# A two-helix minibinder on an Hsp90-activator-like domain

The target is an Activator of Hsp90 ATPase homologue 1/2-like C-terminal domain-containing protein from Proteiniclasticum.

Target sequence: MNKDAIKICVKLPAVTKTVYETMLDPTKICFWRVPKDMECTLHEFQPFVGGWIRISLTYLDDTQVGKTGEHTDTYHGRFMELKPYEKIVEELQFESAEESLKNRMTLTFLLEEIKEGTKLTVIHEGLPESISMKDNEQGWLEALEQLRKILLLKEETIL

The binder is a 64-residue minibinder.

Starting binder sequence: PTIEEAKREIRQIMIVETEQEMEENRQLINYMKHTGEGTDADVDAAIDRIQDLPIVLLALKMQQ

Structures and outcomes here are both computed; nobody has measured binding. Each mutant is compared with the reference, the best design so far, and replaces it only if it is predicted to do better.

Two binder helices touch the target. On helix 1, R26 forms a salt bridge with target E39 and packs on L60, while the N30 side chain hydrogen-bonds to the backbone of L60 and D62. I29, K33 and H34 line the same target loop, around D61, D62 and T63. On helix 2, I47 packs on target K36 and D37, D48 pairs with K36, and D52 pairs with K149. Q51 packs on K36 and Q146, and its backbone hydrogen-bonds to Q146. I50 packs on L60, and I55 on Q146 and K149. Further along, L58 fills a greasy patch made by the target's K28, F31, I150 and L153, with A59 and M62 beside it on L153.

## 1. D52T and L57Y

For binding to the target, D52T with L57Y is predicted to be very harmful. In the reference, D52 forms a salt bridge with target K149, and L57 only grazes F31. The mutant has no reliable modelled pose, so its new contacts can't be read. Threonine carries no charge, so losing the K149 pair is a likely contributor, though L57Y may share the blame.

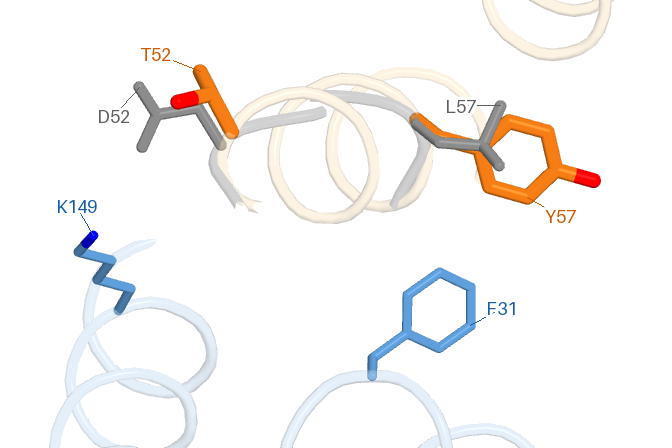
Close-up of L57Y and D52T near target F31 and K149, with the old side chains gray, the new ones orange and the target's residues blue. The close-ups each come from a single predicted structure, whose polar contacts are dashed; the text counts only contacts that most of the models share.

## 2. Q51H and L58P

Q51H with L58P is predicted to weaken binding greatly. Q51 packs on target K36 and Q146, while L58 sits against K28, F31, I150 and L153. The model does not settle on a placement for either new residue. Proline is smaller than leucine and fits poorly within a helix, which probably hurts at 58; the part played by Q51H is unresolved.

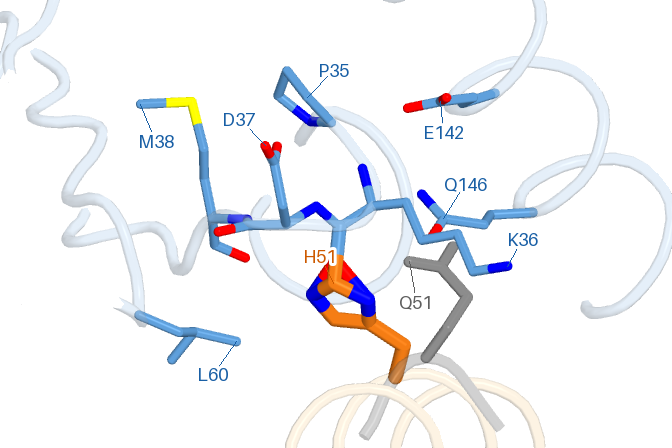
Close-up of Q51H with target residues P35, K36, D37, M38, L60, E142 and Q146.

## 3. R26E and N30D

Under the R26E and N30D variant, interaction with the target is predicted to be strongly disfavoured. R26 pairs with target E39, and the N30 side chain bonds to the backbone of L60 and D62. Both edits add negative charge beside an acidic stretch of target, so repulsion from E39, D61 and D62 is a reasonable inference. The pose itself is too uncertain to show it.

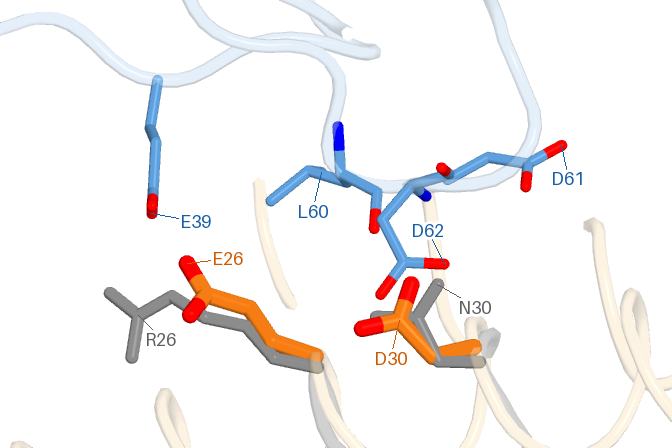
Close-up of N30D and R26E laid onto the earlier design's pose, with target residues E39, L60, D61 and D62.

## 4. E24L and I47Y

The predicted affinity of the E24L and I47Y variant, set against the reference, comes out ahead. Residue 24, on helix 1, has no steady target contact before or after. At 47, isoleucine packs on target K36 and D37; tyrosine keeps both and adds L60. Its larger aromatic surface may be what helps, though E24L was not tested alone. The gain comes despite R26 no longer packing on E39, though their salt bridge stays, and K33 losing its salt bridge with D61. Both edits carry forward into the new reference.

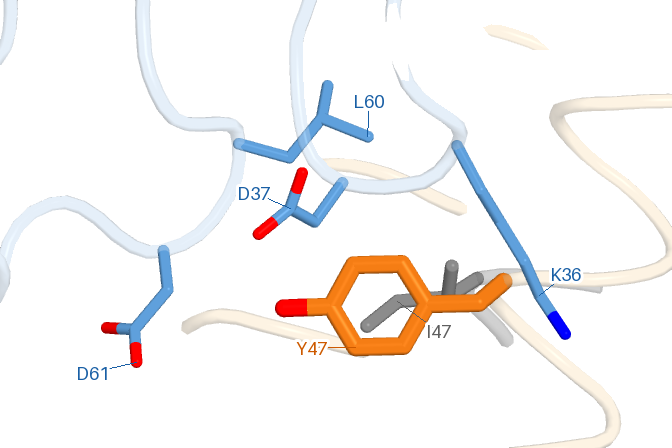
Close-up of I47Y with target residues K36, D37, L60 and D61.

## 5. N30Q and A46V

Within the binder, the N30Q and A46V change is predicted to decrease affinity for the target. N30 holds the backbone of target L60 and D62, whereas A46 on helix 2 has no steady contact. Glutamine has the same polar group on a longer chain, so the extra length may spoil the fit at 30. No dependable pose confirms this, and A46V may contribute.

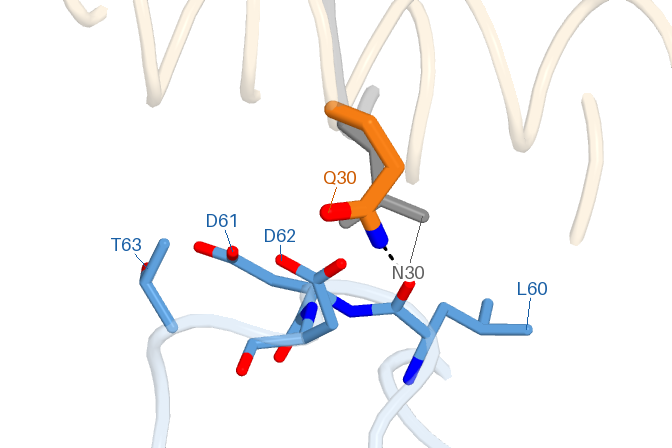
Close-up of N30Q with target residues L60, D61, D62 and T63.

## 6. Y47Q and M62V

For binding to the target, Y47Q with M62V is predicted to be very harmful. Y47 packs on target K36, D37 and L60; M62, near the end of helix 2, packs on L153 and K154. Glutamine lacks the aromatic ring, and valine is smaller than methionine, so both edits plausibly cost packing. Their shares can't be separated, and the new contacts are not resolved.

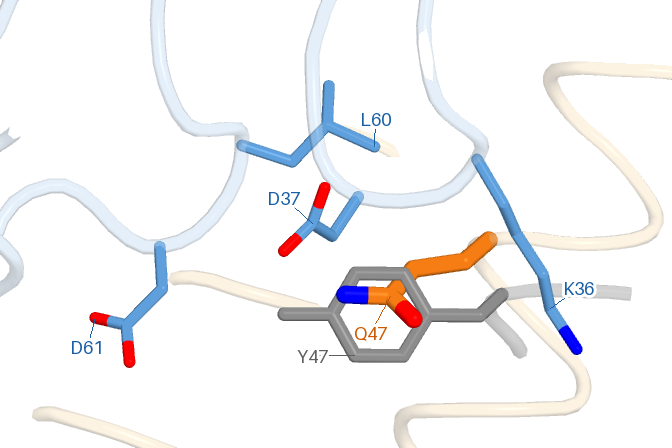
Close-up of Y47Q with target residues K36, D37, L60 and D61.

## 7. Y47K and L58E

Y47K with L58E is predicted to weaken binding greatly. The first edit replaces the ring over target K36, D37 and L60 with a positive chain, close to a lysine. The second puts a charge where L58 meets K28, F31, I150 and L153. A charged group is a poor match for that largely hydrophobic patch, which probably accounts for some of the loss. The model offers no trustworthy pose.

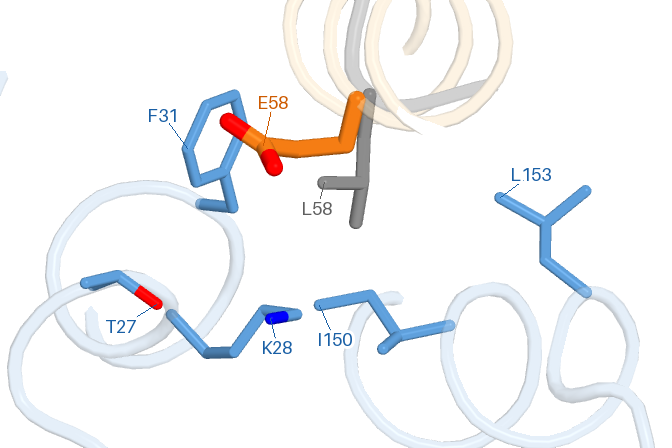
Close-up of L58E laid onto the earlier design's pose, with target residues T27, K28, F31, I150 and L153.

## 8. R26N and K61L

Under the R26N and K61L variant, interaction with the target is predicted to be strongly disfavoured. R26 pairs with target E39 and packs on L60; K61, late in helix 2, makes only slight contact with F31. Asparagine is shorter and uncharged, so it cannot replace the salt bridge. That is the likelier source of trouble, but K61L is not excluded.

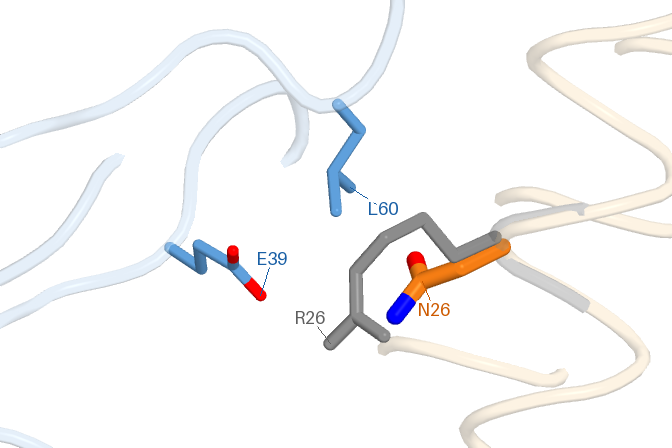
Close-up of R26N laid onto the earlier design's pose, with target residues E39 and L60.

## 9. R26W and I50L

The predicted affinity of the R26W and I50L variant, set against the reference, comes out far behind. Both original residues pack on target L60, and R26 also pairs with E39. Tryptophan offers plenty of surface but no positive charge, so losing the pair with E39 may matter here. I50L is a mild change in shape, and its effect is unknown.

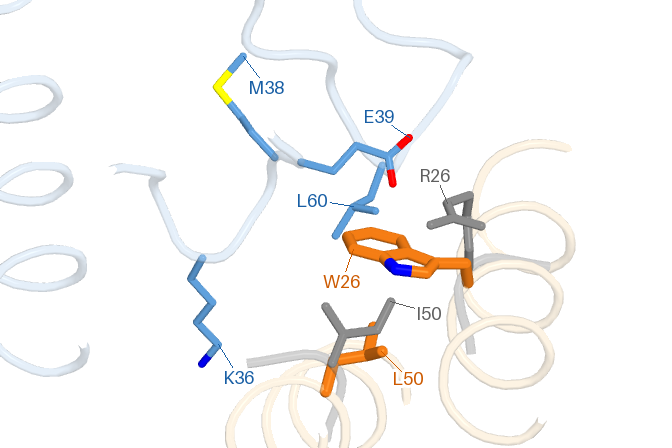
Close-up of R26W and I50L laid onto the earlier design's pose, with target residues K36, M38, E39 and L60.

## 10. I29M and A59I

Within the binder, the I29M and A59I change is predicted to decrease affinity for the target greatly. I29 packs on target D61, and A59 on L153. Methionine stays hydrophobic, while isoleucine is much bulkier than alanine, so crowding near L153 is one possibility. With no confident placement, the contacts don't settle the matter.

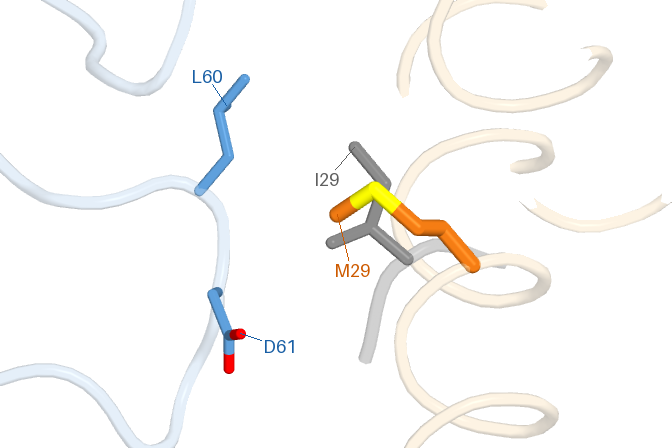
Close-up of I29M with target residues L60 and D61.

## 11. R26K and N30D

For binding to the target, R26K with N30D is predicted to be very harmful. Lysine keeps the positive charge that R26 presents to target E39, so charge loss at 26 can't be the reason. N30D replaces the side chain that holds the backbone of L60 and D62 with an acid, next to the target's own acids. Repulsion there is the simpler inference, though the pose is unresolved.

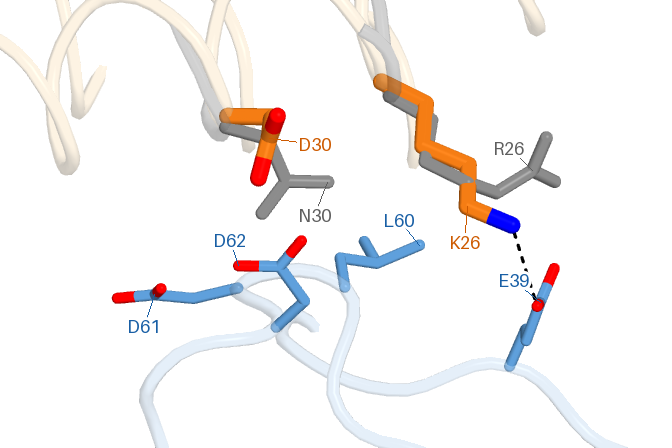
Close-up of N30D and R26K with target residues E39, L60, D61 and D62.

## 12. N30D and I55V

N30D with I55V is predicted to weaken binding greatly. N30 again gives up its neutral side chain at the target's L60 and D62 backbone, while I55 on helix 2 packs on Q146 and K149. Valine is only slightly smaller than isoleucine, so the added negative charge near D61 and D62 looks the more likely problem. The model gives no firm contacts to test that.

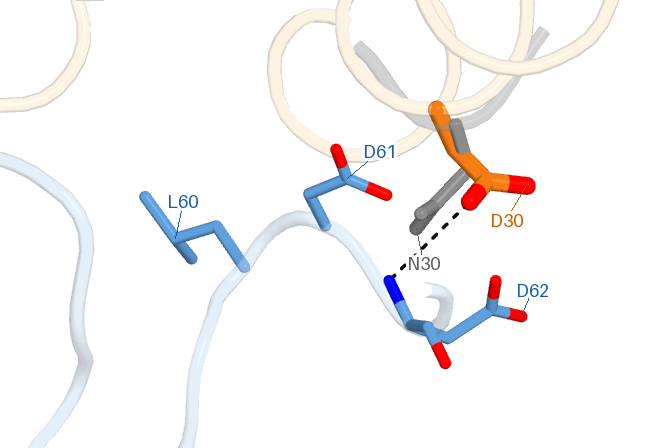
Close-up of N30D with target residues L60, D61 and D62.

## 13. K33R and A59M

Under the K33R and A59M variant, interaction with the target is predicted to be disfavoured. K33 packs on target D61, and arginine preserves its charge. A59 packs on L153, where methionine is considerably larger, so crowding is again a possible cause. Neither new residue is confidently placed, and the two effects remain mixed.

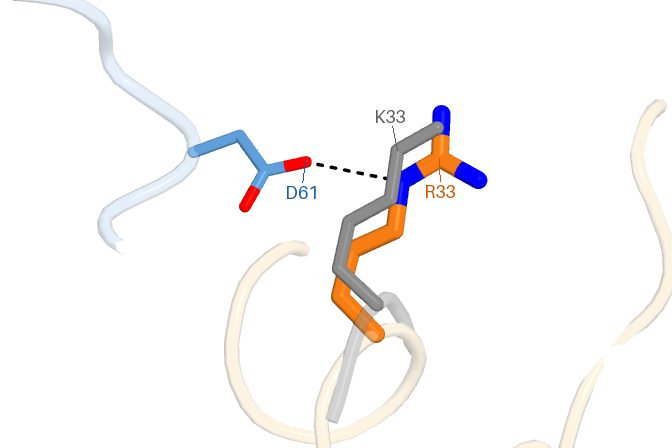
Close-up of K33R with target residue D61.

## 14. N30S and L58S

The predicted affinity of the N30S and L58S variant, set against the reference, comes out far behind. N30 bonds to the backbone of target L60 and D62; L58 packs on K28, F31, I150 and L153. Serine is shorter than asparagine, and smaller and more polar than leucine, so it probably serves both places badly. The model doesn't show which loss dominates.

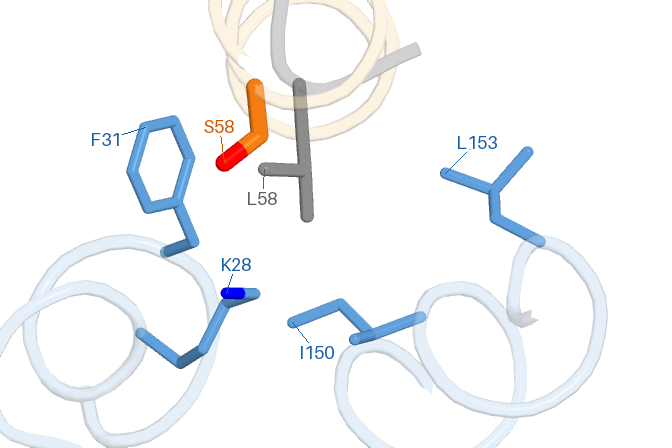
Close-up of L58S laid onto the earlier design's pose, with target residues K28, F31, I150 and L153.

## 15. R26Y and I55V

Within the binder, the R26Y and I55V change is predicted to decrease affinity for the target greatly. R26 pairs with target E39 and packs on L60, and I55 packs on Q146 and K149. Tyrosine brings a ring but no positive charge, so the salt bridge presumably goes. I55V trims a little bulk and could add to the loss; the pose is not reliable.

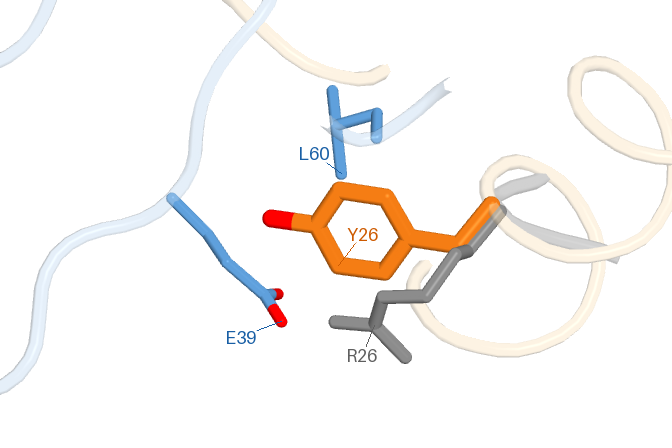
Close-up of R26Y laid onto the earlier design's pose, with target residues E39 and L60.

## 16. I29N and I50M

For binding to the target, I29N with I50M is predicted to be very harmful. I29 packs on target D61 and I50 on L60. Asparagine is polar and gives up hydrophobic surface, while methionine remains hydrophobic but more flexible. The first edit seems the more disruptive, but no confident pose separates them.

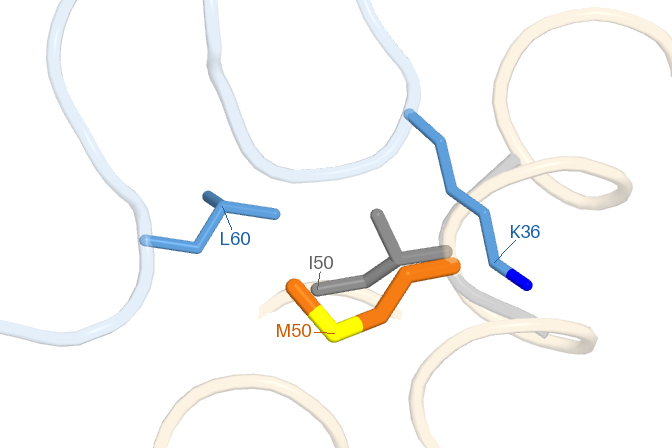
Close-up of I50M with target residues K36 and L60.

## 17. Q51M and P54K

Q51M with P54K is predicted to improve binding greatly. M51 keeps the packing on target K36 and Q146, as well as its backbone hydrogen bond to Q146. At 54, proline only brushes F31; lysine makes equally light contact with C30, F31, V34, M38 and Q146. Elsewhere, binder D44 gains a salt bridge with K36 and I55 packs on I150, while I50 loses its packing on L60. The new charge pair may help, but credit can't be divided between the edits. Both join E24L and I47Y in the reference.

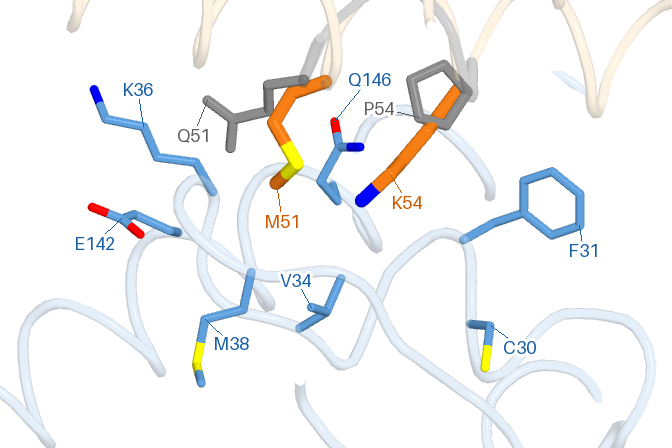
Close-up of Q51M and P54K with target residues C30, F31, V34, K36, M38, E142 and Q146.

## 18. N30Y and I50W

Under the N30Y and I50W variant, interaction with the target is predicted to be disfavoured. W50 packs on target L60, which I50 only grazes. But Y30 loses the hydrogen bonds to the backbone of L60 and D62 and merely skims D61. R26 also stops packing on L60, and H34 loses its contacts with D62 and T63. Tyrosine's bulk at 30 may disturb this neighbourhood, outweighing the gain at 50.

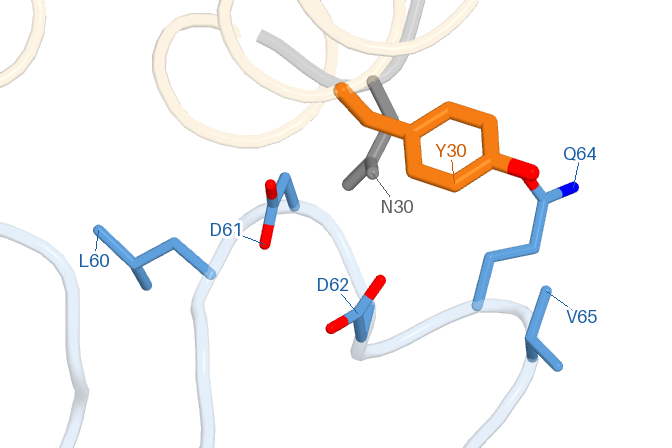
Close-up of N30Y with target residues L60, D61, D62, Q64 and V65.

## 19. M14Y and A59G

The predicted affinity of the M14Y and A59G variant, set against the reference, comes out even. On helix 1, M14 has no steady contact, while Y14 packs on target L159. On helix 2, A59 packs on L153 and G59 only grazes it. A small gain and a small loss may cancel. Neither edit is carried forward.

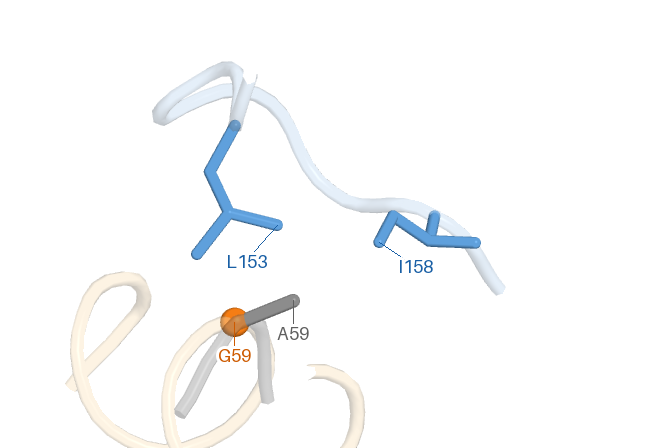
Close-up of A59G with target residues L153 and I158.

## The final design

The best design overall is the reference from the seventeenth mutant, carrying E24L, I47Y, Q51M and P54K. It is predicted to be far better than the start, with a confidently modelled interface.

Final binder sequence: PTIEEAKREIRQIMIVETEQEMELNRQLINYMKHTGEGTDADVDAAYDRIMDLKIVLLALKMQQ

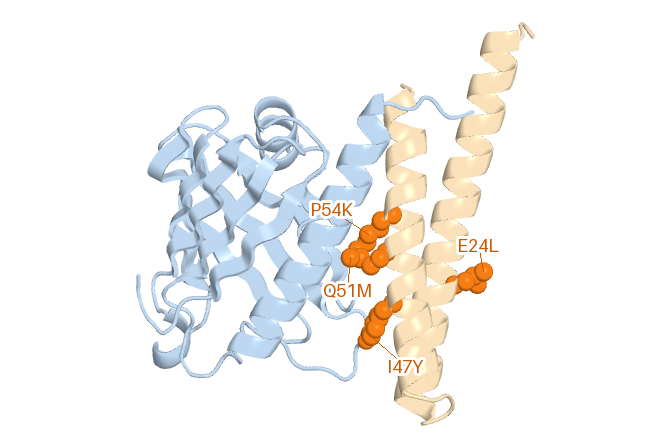
The whole final complex, with the target pale blue, the binder pale orange and the side chains that differ from the start as orange spheres.

## What this target wants from a binder

The predictions favor two helices, each with its own chemistry. On helix 1, they favor arginine at 26, facing target E39, and asparagine at 30, holding the backbone of L60 and D62. Every replacement tried at either position falls behind, including lysine at 26 and glutamine at 30, though always alongside a second edit. Extra negative charge is best avoided here, because the target supplies its own at E39, D61 and D62.

On helix 2, an aromatic residue at 47 suits K36, D37 and L60; glutamine and lysine there both belong to much poorer mutants. Acids at 44, 48 and 52 answer the target's lysines, K36 and K149, although only 52 was edited. Methionine at 51 is compatible with the best design, as is lysine at 54, but their separate contributions are unknown.

Position 58 calls for a hydrophobic side chain against K28, F31 and I150: proline, glutamate and serine all accompany large predicted losses. Next to it, 59 seems to prefer something small. Isoleucine and methionine appear in weaker mutants, whereas glycine appears in one that breaks even. Isoleucine remains the safer choice at 29, 50 and 55, with the caution that no edit at those positions was tested alone.